Side-chain swaps in a minibinder against a bacterial DsrE family protein

The target was a bacterial DsrE family protein with the sequence: MTNKVLIALSCGTNNTNRSTRGFHLATVAHKEGKEVTMFLLDEAVYLAKEGLIEHVRAATGDVADDLLTYLQAHEVPILVCTPCAKARRIAEEDLIEGAKMAPATELIRLSCESAVISL

The starting minibinder had the sequence: SSSDNPVIDFDQLDDDELADFYERVAEKIEGLSEEIAEQMREGMEENKDDEDDMFDGFLDVLFDYFDRENNFDEMIEIFSEVMSS

A model of the two together, with the target as the first chain:
Amino acid sequence: MTNKVLIALSCGTNNTNRSTRGFHLATVAHKEGKEVTMFLLDEAVYLAKEGLIEHVRAATGDVADDLLTYLQAHEVPILVCTPCAKARRIAEEDLIEGAKMAPATELIRLSCESAVISL
Amino acid sequence: SSSDNPVIDFDQLDDDELADFYERVAEKIEGLSEEIAEQMREGMEENKDDEDDMFDGFLDVLFDYFDRENNFDEMIEIFSEVMSS
Repeated sequence: MTNKVLIALSCGTNNTNRSTRGFHLATVAHKEGKEVTMFLLDEAVYLAKEGLIEHVRAATGDVADDLLTYLQAHEVPILVCTPCAKARRIAEEDLIEGAKMAPATELIRLSCESAVISL
Repeated sequence: SSSDNPVIDFDQLDDDELADFYERVAEKIEGLSEEIAEQMREGMEENKDDEDDMFDGFLDVLFDYFDRENNFDEMIEIFSEVMSS
């Protein structure tokens, strides 16, 4: 099995359990020495928008905030689907620290190199 | 070394299928640790009135088990086996 792990997350505030699980799995994999990348698609792109997680903390916010903080502190890449973000009027300037836009070709490349967990 | 890359796709599961998946994971864990498997089921039962809380209870025990045992690869094997069965 490769040492690379890709967490492809497509749920955001529409399924806070799955979105939290995606972040949680990323932290577990990283703690065990895996090369982890998160790729946010569809509704999950909102989780990378500056200021939005603060407004959702009532649902799963406390746990999700801690997990996100861990990923940021350890510089785990958080990639945001460019067309998904554009469709939701999220510009690169709106993204949280450590997140950046990425195209579908990057998702495909990572999927070919990684163990993939899609939520 | 392995060139196979597992794919664990939760996106195709609804909440009932996801609950079934987690229960089947607990069955696999029972072969490794009956105590942990029972704690996972207790976490789900204690939170059965709210599906979100039920899954959170299960996840807390599950991730504590794998985190404590340093067994991410084993977790992925179990998830893949249950998902494909």

Nothing was measured in a laboratory, and every structure and outcome came from a computational prediction.

1. The binder was first given p.Phe10Leu + p.Asp14Glu + p.Met75Leu. Its loop residue Phe10 had rested against target Ile117 and Leu119, Asp14 had lacked a stable partner, and Met75 had grazed target Leu25. In predicted binding, the mutant was essentially unchanged, and the starting design remained the current lead. Leu10 kept the backbone hydrogen bonds to target Arg18 and Ser118 but lost the packing, which a new salt bridge from binder Asp15 to target Arg18 may have offset.

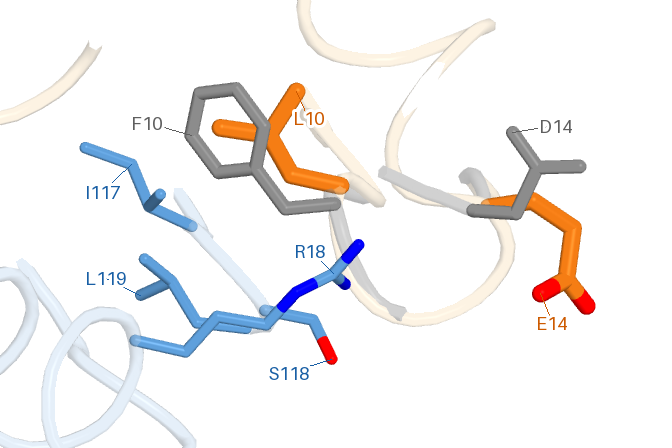
The swaps p.Phe10Leu + p.Asp14Glu, with old side chains in gray, new ones in orange, and target Arg18, Ile117, Ser118 and Leu119 in blue. In every panel, a dashed line is a polar contact in that particular model; the text counts only contacts that most of the models share.

2. In p.Pro6Ile + p.Ile8Val + p.Glu51Leu, binder Pro6 had contacted target Met1, Ala115 and Val116, while Ile8 had paired its backbone with the target's terminal strand and leaned on Ile117 there. Binder Glu51 had made no lasting contact. The combination hurt predicted binding and was discarded. No reliable complex emerged, possibly because losing the rigid proline and shortening residue 8 weakened the strand pairing.

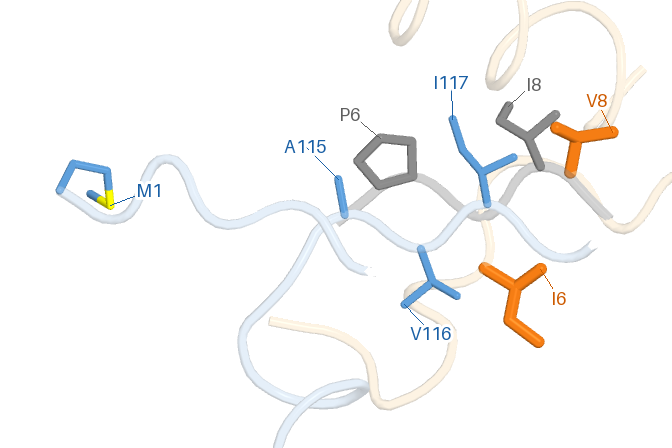
The swaps p.Pro6Ile + p.Ile8Val beside target Met1, Ala115, Val116 and Ile117.

3. The single swap p.Phe10Tyr added a hydroxyl to the ring lying against target Ile117 and Leu119. It left the modelled hold on the target looser than that of the current lead and was dropped. The binder could not be placed with confidence, suggesting that this nonpolar site accommodated the hydroxyl poorly.

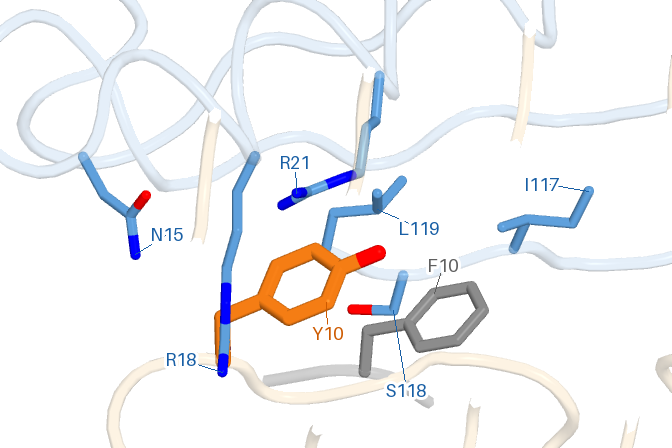
The p.Phe10Tyr mutant laid onto the earlier pose, near target Arg18, Arg21, Ile117 and Leu119.

4. The mutant p.Phe10Thr + p.Leu13Ile + p.Leu18Tyr replaced the same ring, along with Leu13, whose backbone had bonded to target Arg18, and Leu18 of helix 1, which had brushed target Arg18 and Arg21. Predicted binding was worse than that of the current lead, which was retained. No dependable arrangement was found. Threonine may have been too small and polar for position 10, although the other swaps could have contributed.

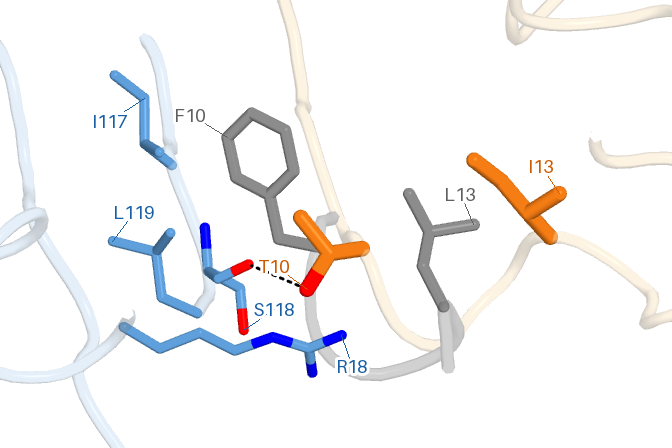
The swaps p.Phe10Thr + p.Leu13Ile with target Arg18, Ile117, Ser118 and Leu119.

5. Two binder carboxylates were removed in p.Asp56Ile + p.Asp73Lys. Asp56 had lightly touched target Asn17, and Asp73 had contacted target Met1 and formed a salt bridge with target Lys34. The mutant was predicted to bind more loosely and was set aside. Its placement was uncertain, but repulsion between the new lysine and target Lys34 was a plausible cause.

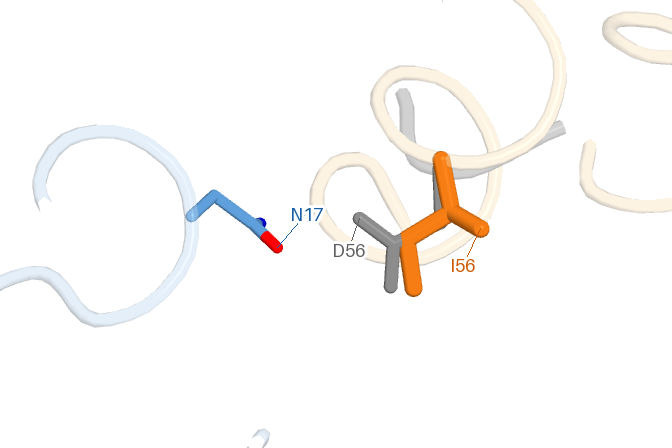
The swap p.Asp56Ile, overlaid on the earlier pose beside target Asn17.

6. Of the binder residues changed in p.Ser3Pro + p.Asp11Asn + p.Asp60Pro, only Asp11 had steadily engaged the target, bonding to its Ser10 and Ser118 and resting on its Leu119. In computed binding, the mutant was improved, and it became the current lead. Asn11 kept those contacts and added a hydrogen bond to target Arg18, while neither proline found a partner. That bond may have explained the gain, although no swap was tested alone.

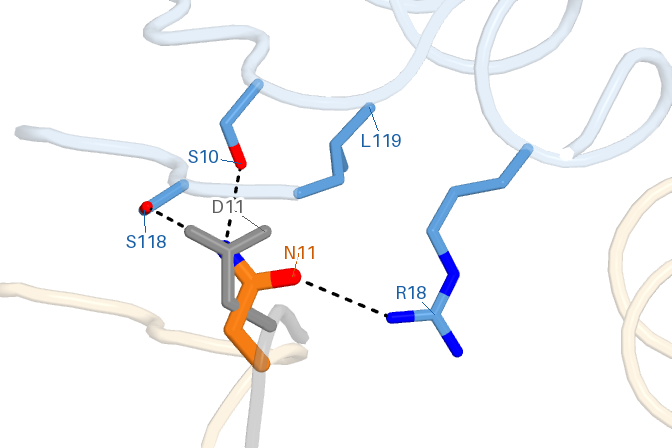
The swap p.Asp11Asn among target Ser10, Arg18, Ser118 and Leu119.

7. The swap p.Phe72Asn replaced a helix 4 ring that had nestled among target Met1, Val5, Ala29, Glu32 and Lys34. It greatly hurt predicted binding and was not kept. No credible complex remained, probably because a small polar amide could not fill this largely hydrophobic pocket.

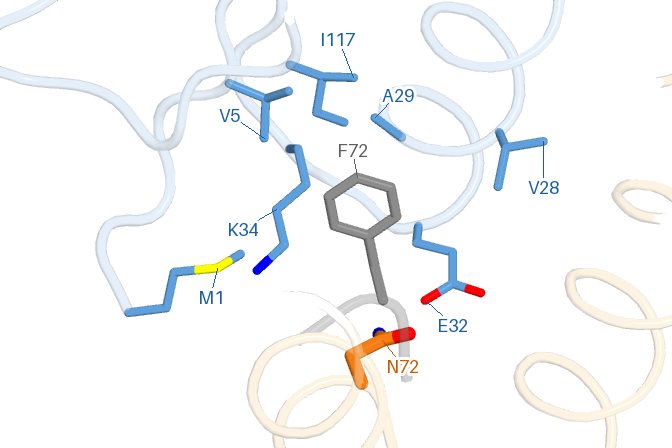
The p.Phe72Asn mutant on the earlier pose, with target Met1, Val5, Ala29, Glu32 and Lys34.

8. In p.Phe10Tyr + p.Leu59Gln + p.Phe63Tyr, the ring beside target Ile117 and Leu119 was changed together with two helix 3 residues. Leu59 had lain against target Arg21, and Phe63 had grazed target Val28. The swaps left the expected hold far looser, so the current lead stood. The binder had no well-defined placement. Tyr10 had already been unfavorable alone, and added polarity on helix 3 may have compounded its effect.

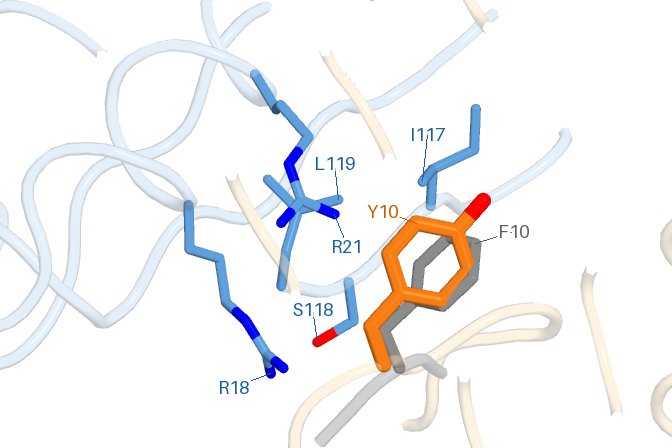
The swap p.Phe10Tyr, superimposed on the earlier pose near target Arg18, Arg21, Ile117 and Leu119.

9. The pair p.Leu59Ser + p.Phe72Asp replaced the leucine against target Arg21 and the ring beside target Val5 and Ala29. Modelled binding was far worse than that of the current lead, and both swaps were discarded. No trustworthy complex was obtained. Both removed hydrophobic surface, and binder Asp72 may also have been repelled by target Glu32.

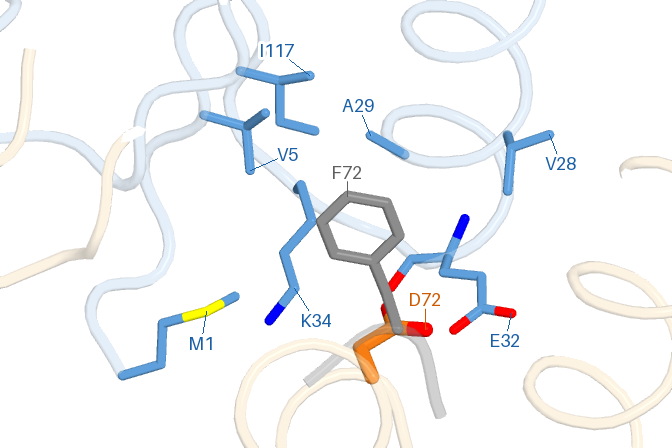
The swap p.Phe72Asp on the earlier pose, among target Met1, Val5, Ala29, Glu32 and Lys34.

10. The mutant p.Asn47Glu + p.Phe63Gln altered a helix 2 residue without stable target contact and the ring that had skimmed target Val28. It was predicted to bind much more loosely and was dropped. Its position on the target was unresolved. The sparse earlier contacts did not explain so large a loss, though binder position 63 may have needed a nonpolar side chain.

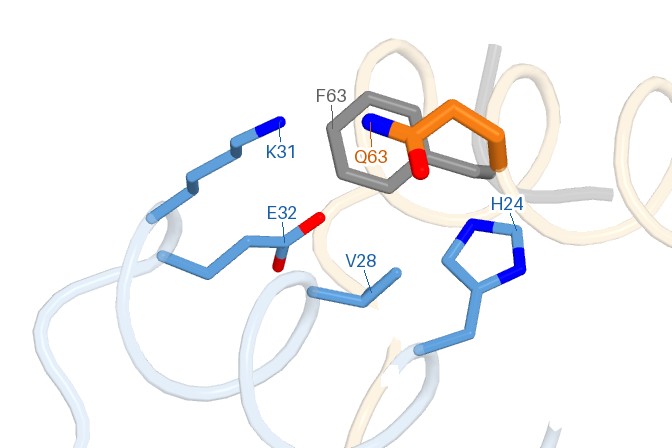
The swap p.Phe63Gln, laid onto the earlier pose by target His24, Val28, Lys31 and Glu32.

11. In p.Leu59Ile + p.Phe63Tyr + p.Ile76Phe, the residues facing target Arg21 and Val28 were changed along with binder Ile76, which had packed against target Met1 and Ile117. In predicted binding, the mutant was severely impaired, and it was not carried forward. No reliable pose resulted. Altered branching at 59, a hydroxyl at 63 or extra bulk at 76 could each have spoiled the fit.

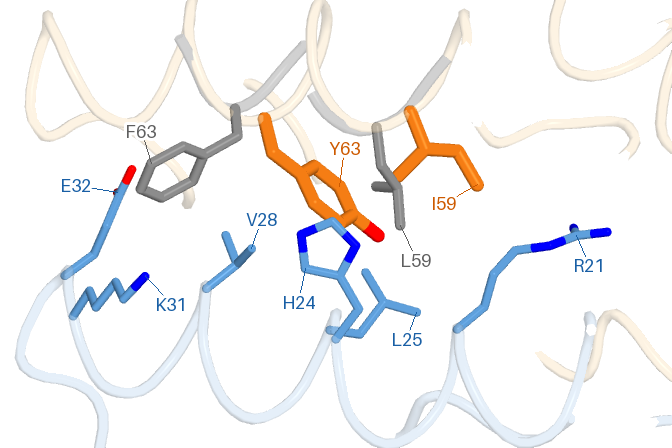
The swaps p.Leu59Ile + p.Phe63Tyr on the earlier pose, facing target Arg21, His24, Leu25 and Val28.

12. Three polar binder residues were exchanged in p.Asn5Thr + p.Asn11Arg + p.Asp52Asn. Asn5 had hydrogen-bonded to the backbone of target Cys112, Asn11 to target Ser10, Arg18 and Ser118, and Asp52 to target Asn15. The set neither clearly helped nor hurt computed binding, and the current lead stayed. Of those bonds, only the one to target Ser118 survived, but new ones from binder Asp4 to the backbone of target Met1 and Thr2 may have compensated.

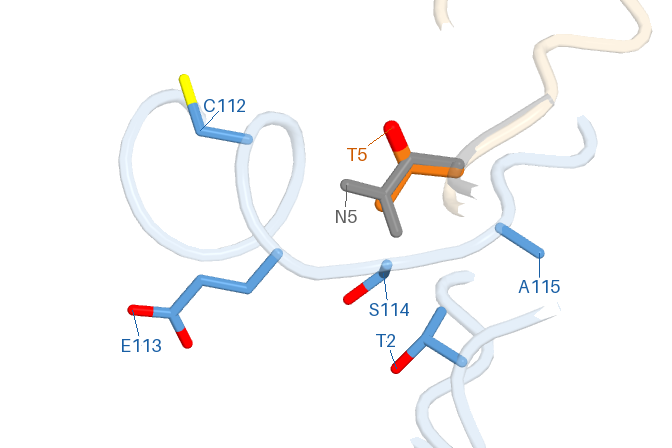
The swap p.Asn5Thr beside target Thr2, Cys112, Glu113 and Ser114.

13. The swap p.Pro60Ser replaced the helix 3 proline, which had made no steady target contact. It left the predicted hold tighter and was carried forward. Ser60 only brushed target Arg21, His24, Thr60 and Asp62. However, binder Asp53 now met target Ala59, and binder Asp56 and Asp64 bonded to target Thr60 and His24, respectively. Binder Asn11 lost its bond to target Ser10, while a like-charge approach between binder Asp67 and target Glu32 disappeared. Because proline disrupts helical hydrogen bonding, its removal probably let the helix seat better.

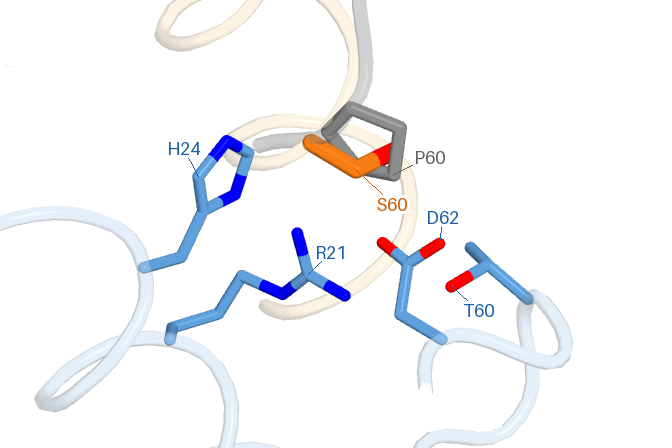
The swap p.Pro60Ser, with the old binder laid onto the new pose near target Arg21, His24, Thr60 and Asp62.

14. In p.Asn5Met + p.Asp52Asn, binder Asn5 had bonded to target Cys112 and lain along target Glu113 and Ser114, while the Asp52 backbone had bonded to target Asn17. Expected binding was better than that of the current lead, which this mutant replaced. Met5 packed across target Thr2, Cys112, Glu113 and Ser114, Asn52 added a bond to target Asn15, and binder Ser60 bonded to target Arg21. Asn52 had appeared earlier without a net gain, hinting that the long methionine mattered, though neither swap was isolated.

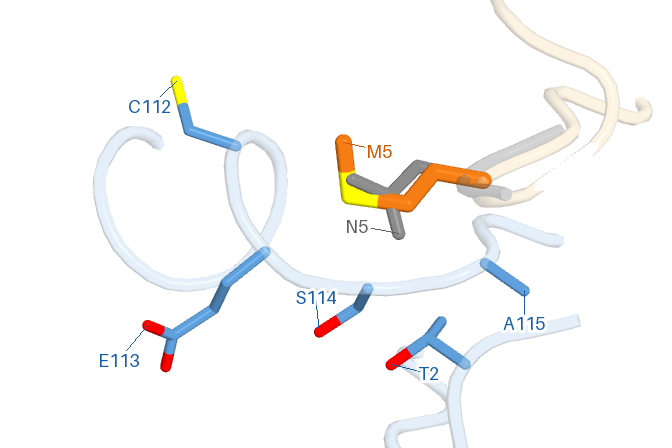
The swap p.Asn5Met with target Thr2, Cys112, Glu113 and Ser114.

15. The mutant p.Met5Pro + p.Asn52Gln changed the methionine spanning that patch and the asparagine bonded to target Asn15 and Asn17. It was predicted to bind far more loosely and was discarded. Pro5 no longer reached target Cys112, Gln52 lost the bond to target Asn15, and binder Phe55 and Ser60 lost contacts with target Arg21. Binder Asp4 also lost its backbone bond to target Thr2. A stiffened loop, an overlong amide or both may have been responsible.

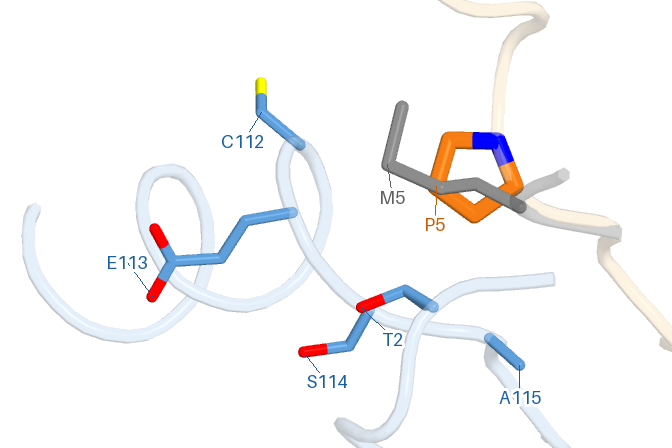
The swap p.Met5Pro near target Thr2, Cys112, Glu113 and Ser114.

16. The pair p.Met5Gly + p.Asp64Glu removed the side chain lying across target Thr2 and Cys112 and lengthened the one bonded to target His24. In modelled binding, the mutant was strongly impaired, leaving the current lead in place. Both new residues made only glancing contacts, and binder Asp4 switched its backbone bond from target Thr2 to Cys112. Lost packing and a displaced carboxylate were the likely costs.

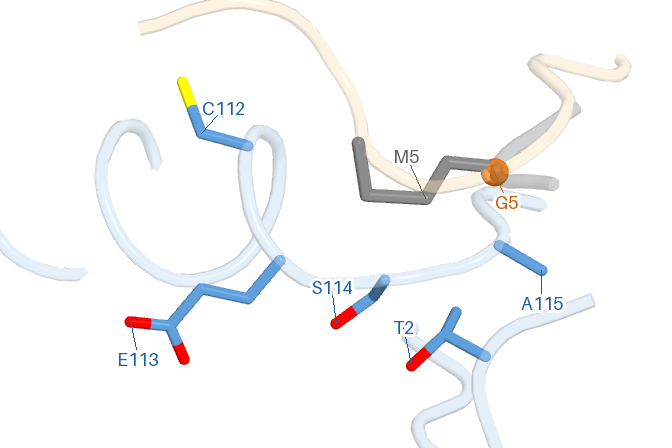
The swap p.Met5Gly beside target Thr2, Cys112, Ser114 and Ala115.

17. In p.Glu51Met + p.Asp53Glu + p.Phe55Leu, all on binder helix 3, Glu51 had lacked a partner, Asp53 had bonded to target Asn17, and Phe55 had lain against target Arg18 and Arg21. The swaps greatly hurt predicted binding and were dropped. Met51 found no partner, Glu53 and Leu55 scarcely reached the target, and binder Ser60 lost its bond to target Arg21. A flat ring may have suited the arginines better than leucine, though the lost hydrogen bonds could have mattered equally.

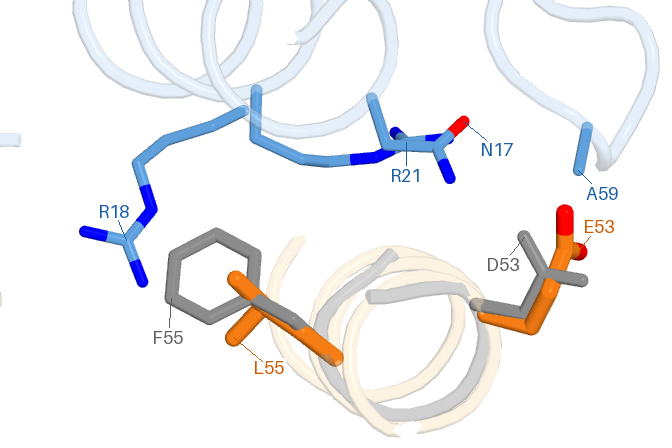
The swaps p.Asp53Glu + p.Phe55Leu with target Asn17, Arg18, Arg21 and Ala59.

18. In p.Leu59Met + p.Phe63Ile, binder Leu59 had rested on target Arg21, and Phe63 by now lay against target Arg21, His24 and Leu25. The pair left the computed hold tighter and was adopted. Both residues kept those partners, and Ile63 also reached target Val28. Binder Phe55 and Met75 gained packing against target Leu119 and Leu25, respectively, although some helix 3 contacts lapsed, including the Ser60 bond to target Arg21. Reshaping this face while keeping it nonpolar probably allowed a closer fit.

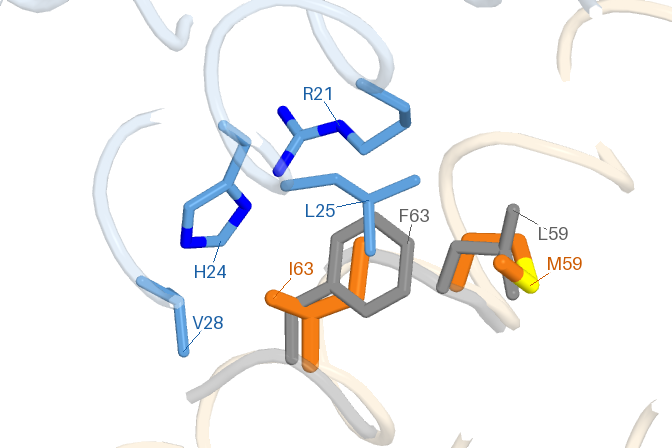
The swaps p.Leu59Met + p.Phe63Ile facing target Arg21, His24, Leu25 and Val28.

Mutant 18 was the best design overall, with predicted binding far better than at the start. It carried p.Ser3Pro + p.Asn5Met + p.Asp11Asn + p.Asp52Asn + p.Leu59Met + p.Asp60Ser + p.Phe63Ile, giving the sequence: SSPDMPVIDFNQLDDDELADFYERVAEKIEGLSEEIAEQMREGMEENKDDENDMFDGFMSVLIDYFDRENNFDEMIEIFSEVMSS

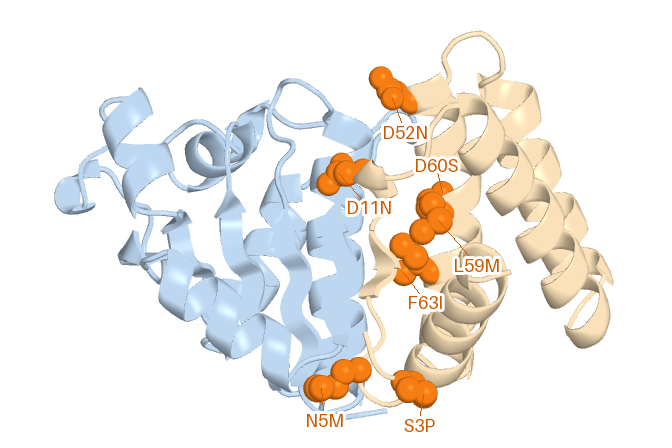
The whole final complex, with the target in pale blue, the binder in pale orange, and side chains that differ from the start as orange spheres.

The predictions favored a binder that paired its backbone with target Val116 and Ser118 through Pro6, Ile8 and Phe10. Around this segment, they favored a long nonpolar side chain at binder position 5, a hydrophobic one at 10 and a hydrogen-bonding amide at 11. On binder helix 3, the preferred face combined aromatic Phe55 with nonpolar Met59 and Ile63 over target Arg21 and its neighbors, bordered by short polar residues at 52, 53, 56, 60 and 64. On helix 4, Phe72 and Ile76 supplied hydrophobic packing, and Asp73 paired with target Lys34.

Single swaps argued against tyrosine at binder position 10, proline at 60 and asparagine at 72. Combined swaps argued, less specifically, against glycine or proline at 5, polar residues at 59 or 63, a smaller residue at 55, longer ones at 52, 53 or 64, and a positive charge at 73.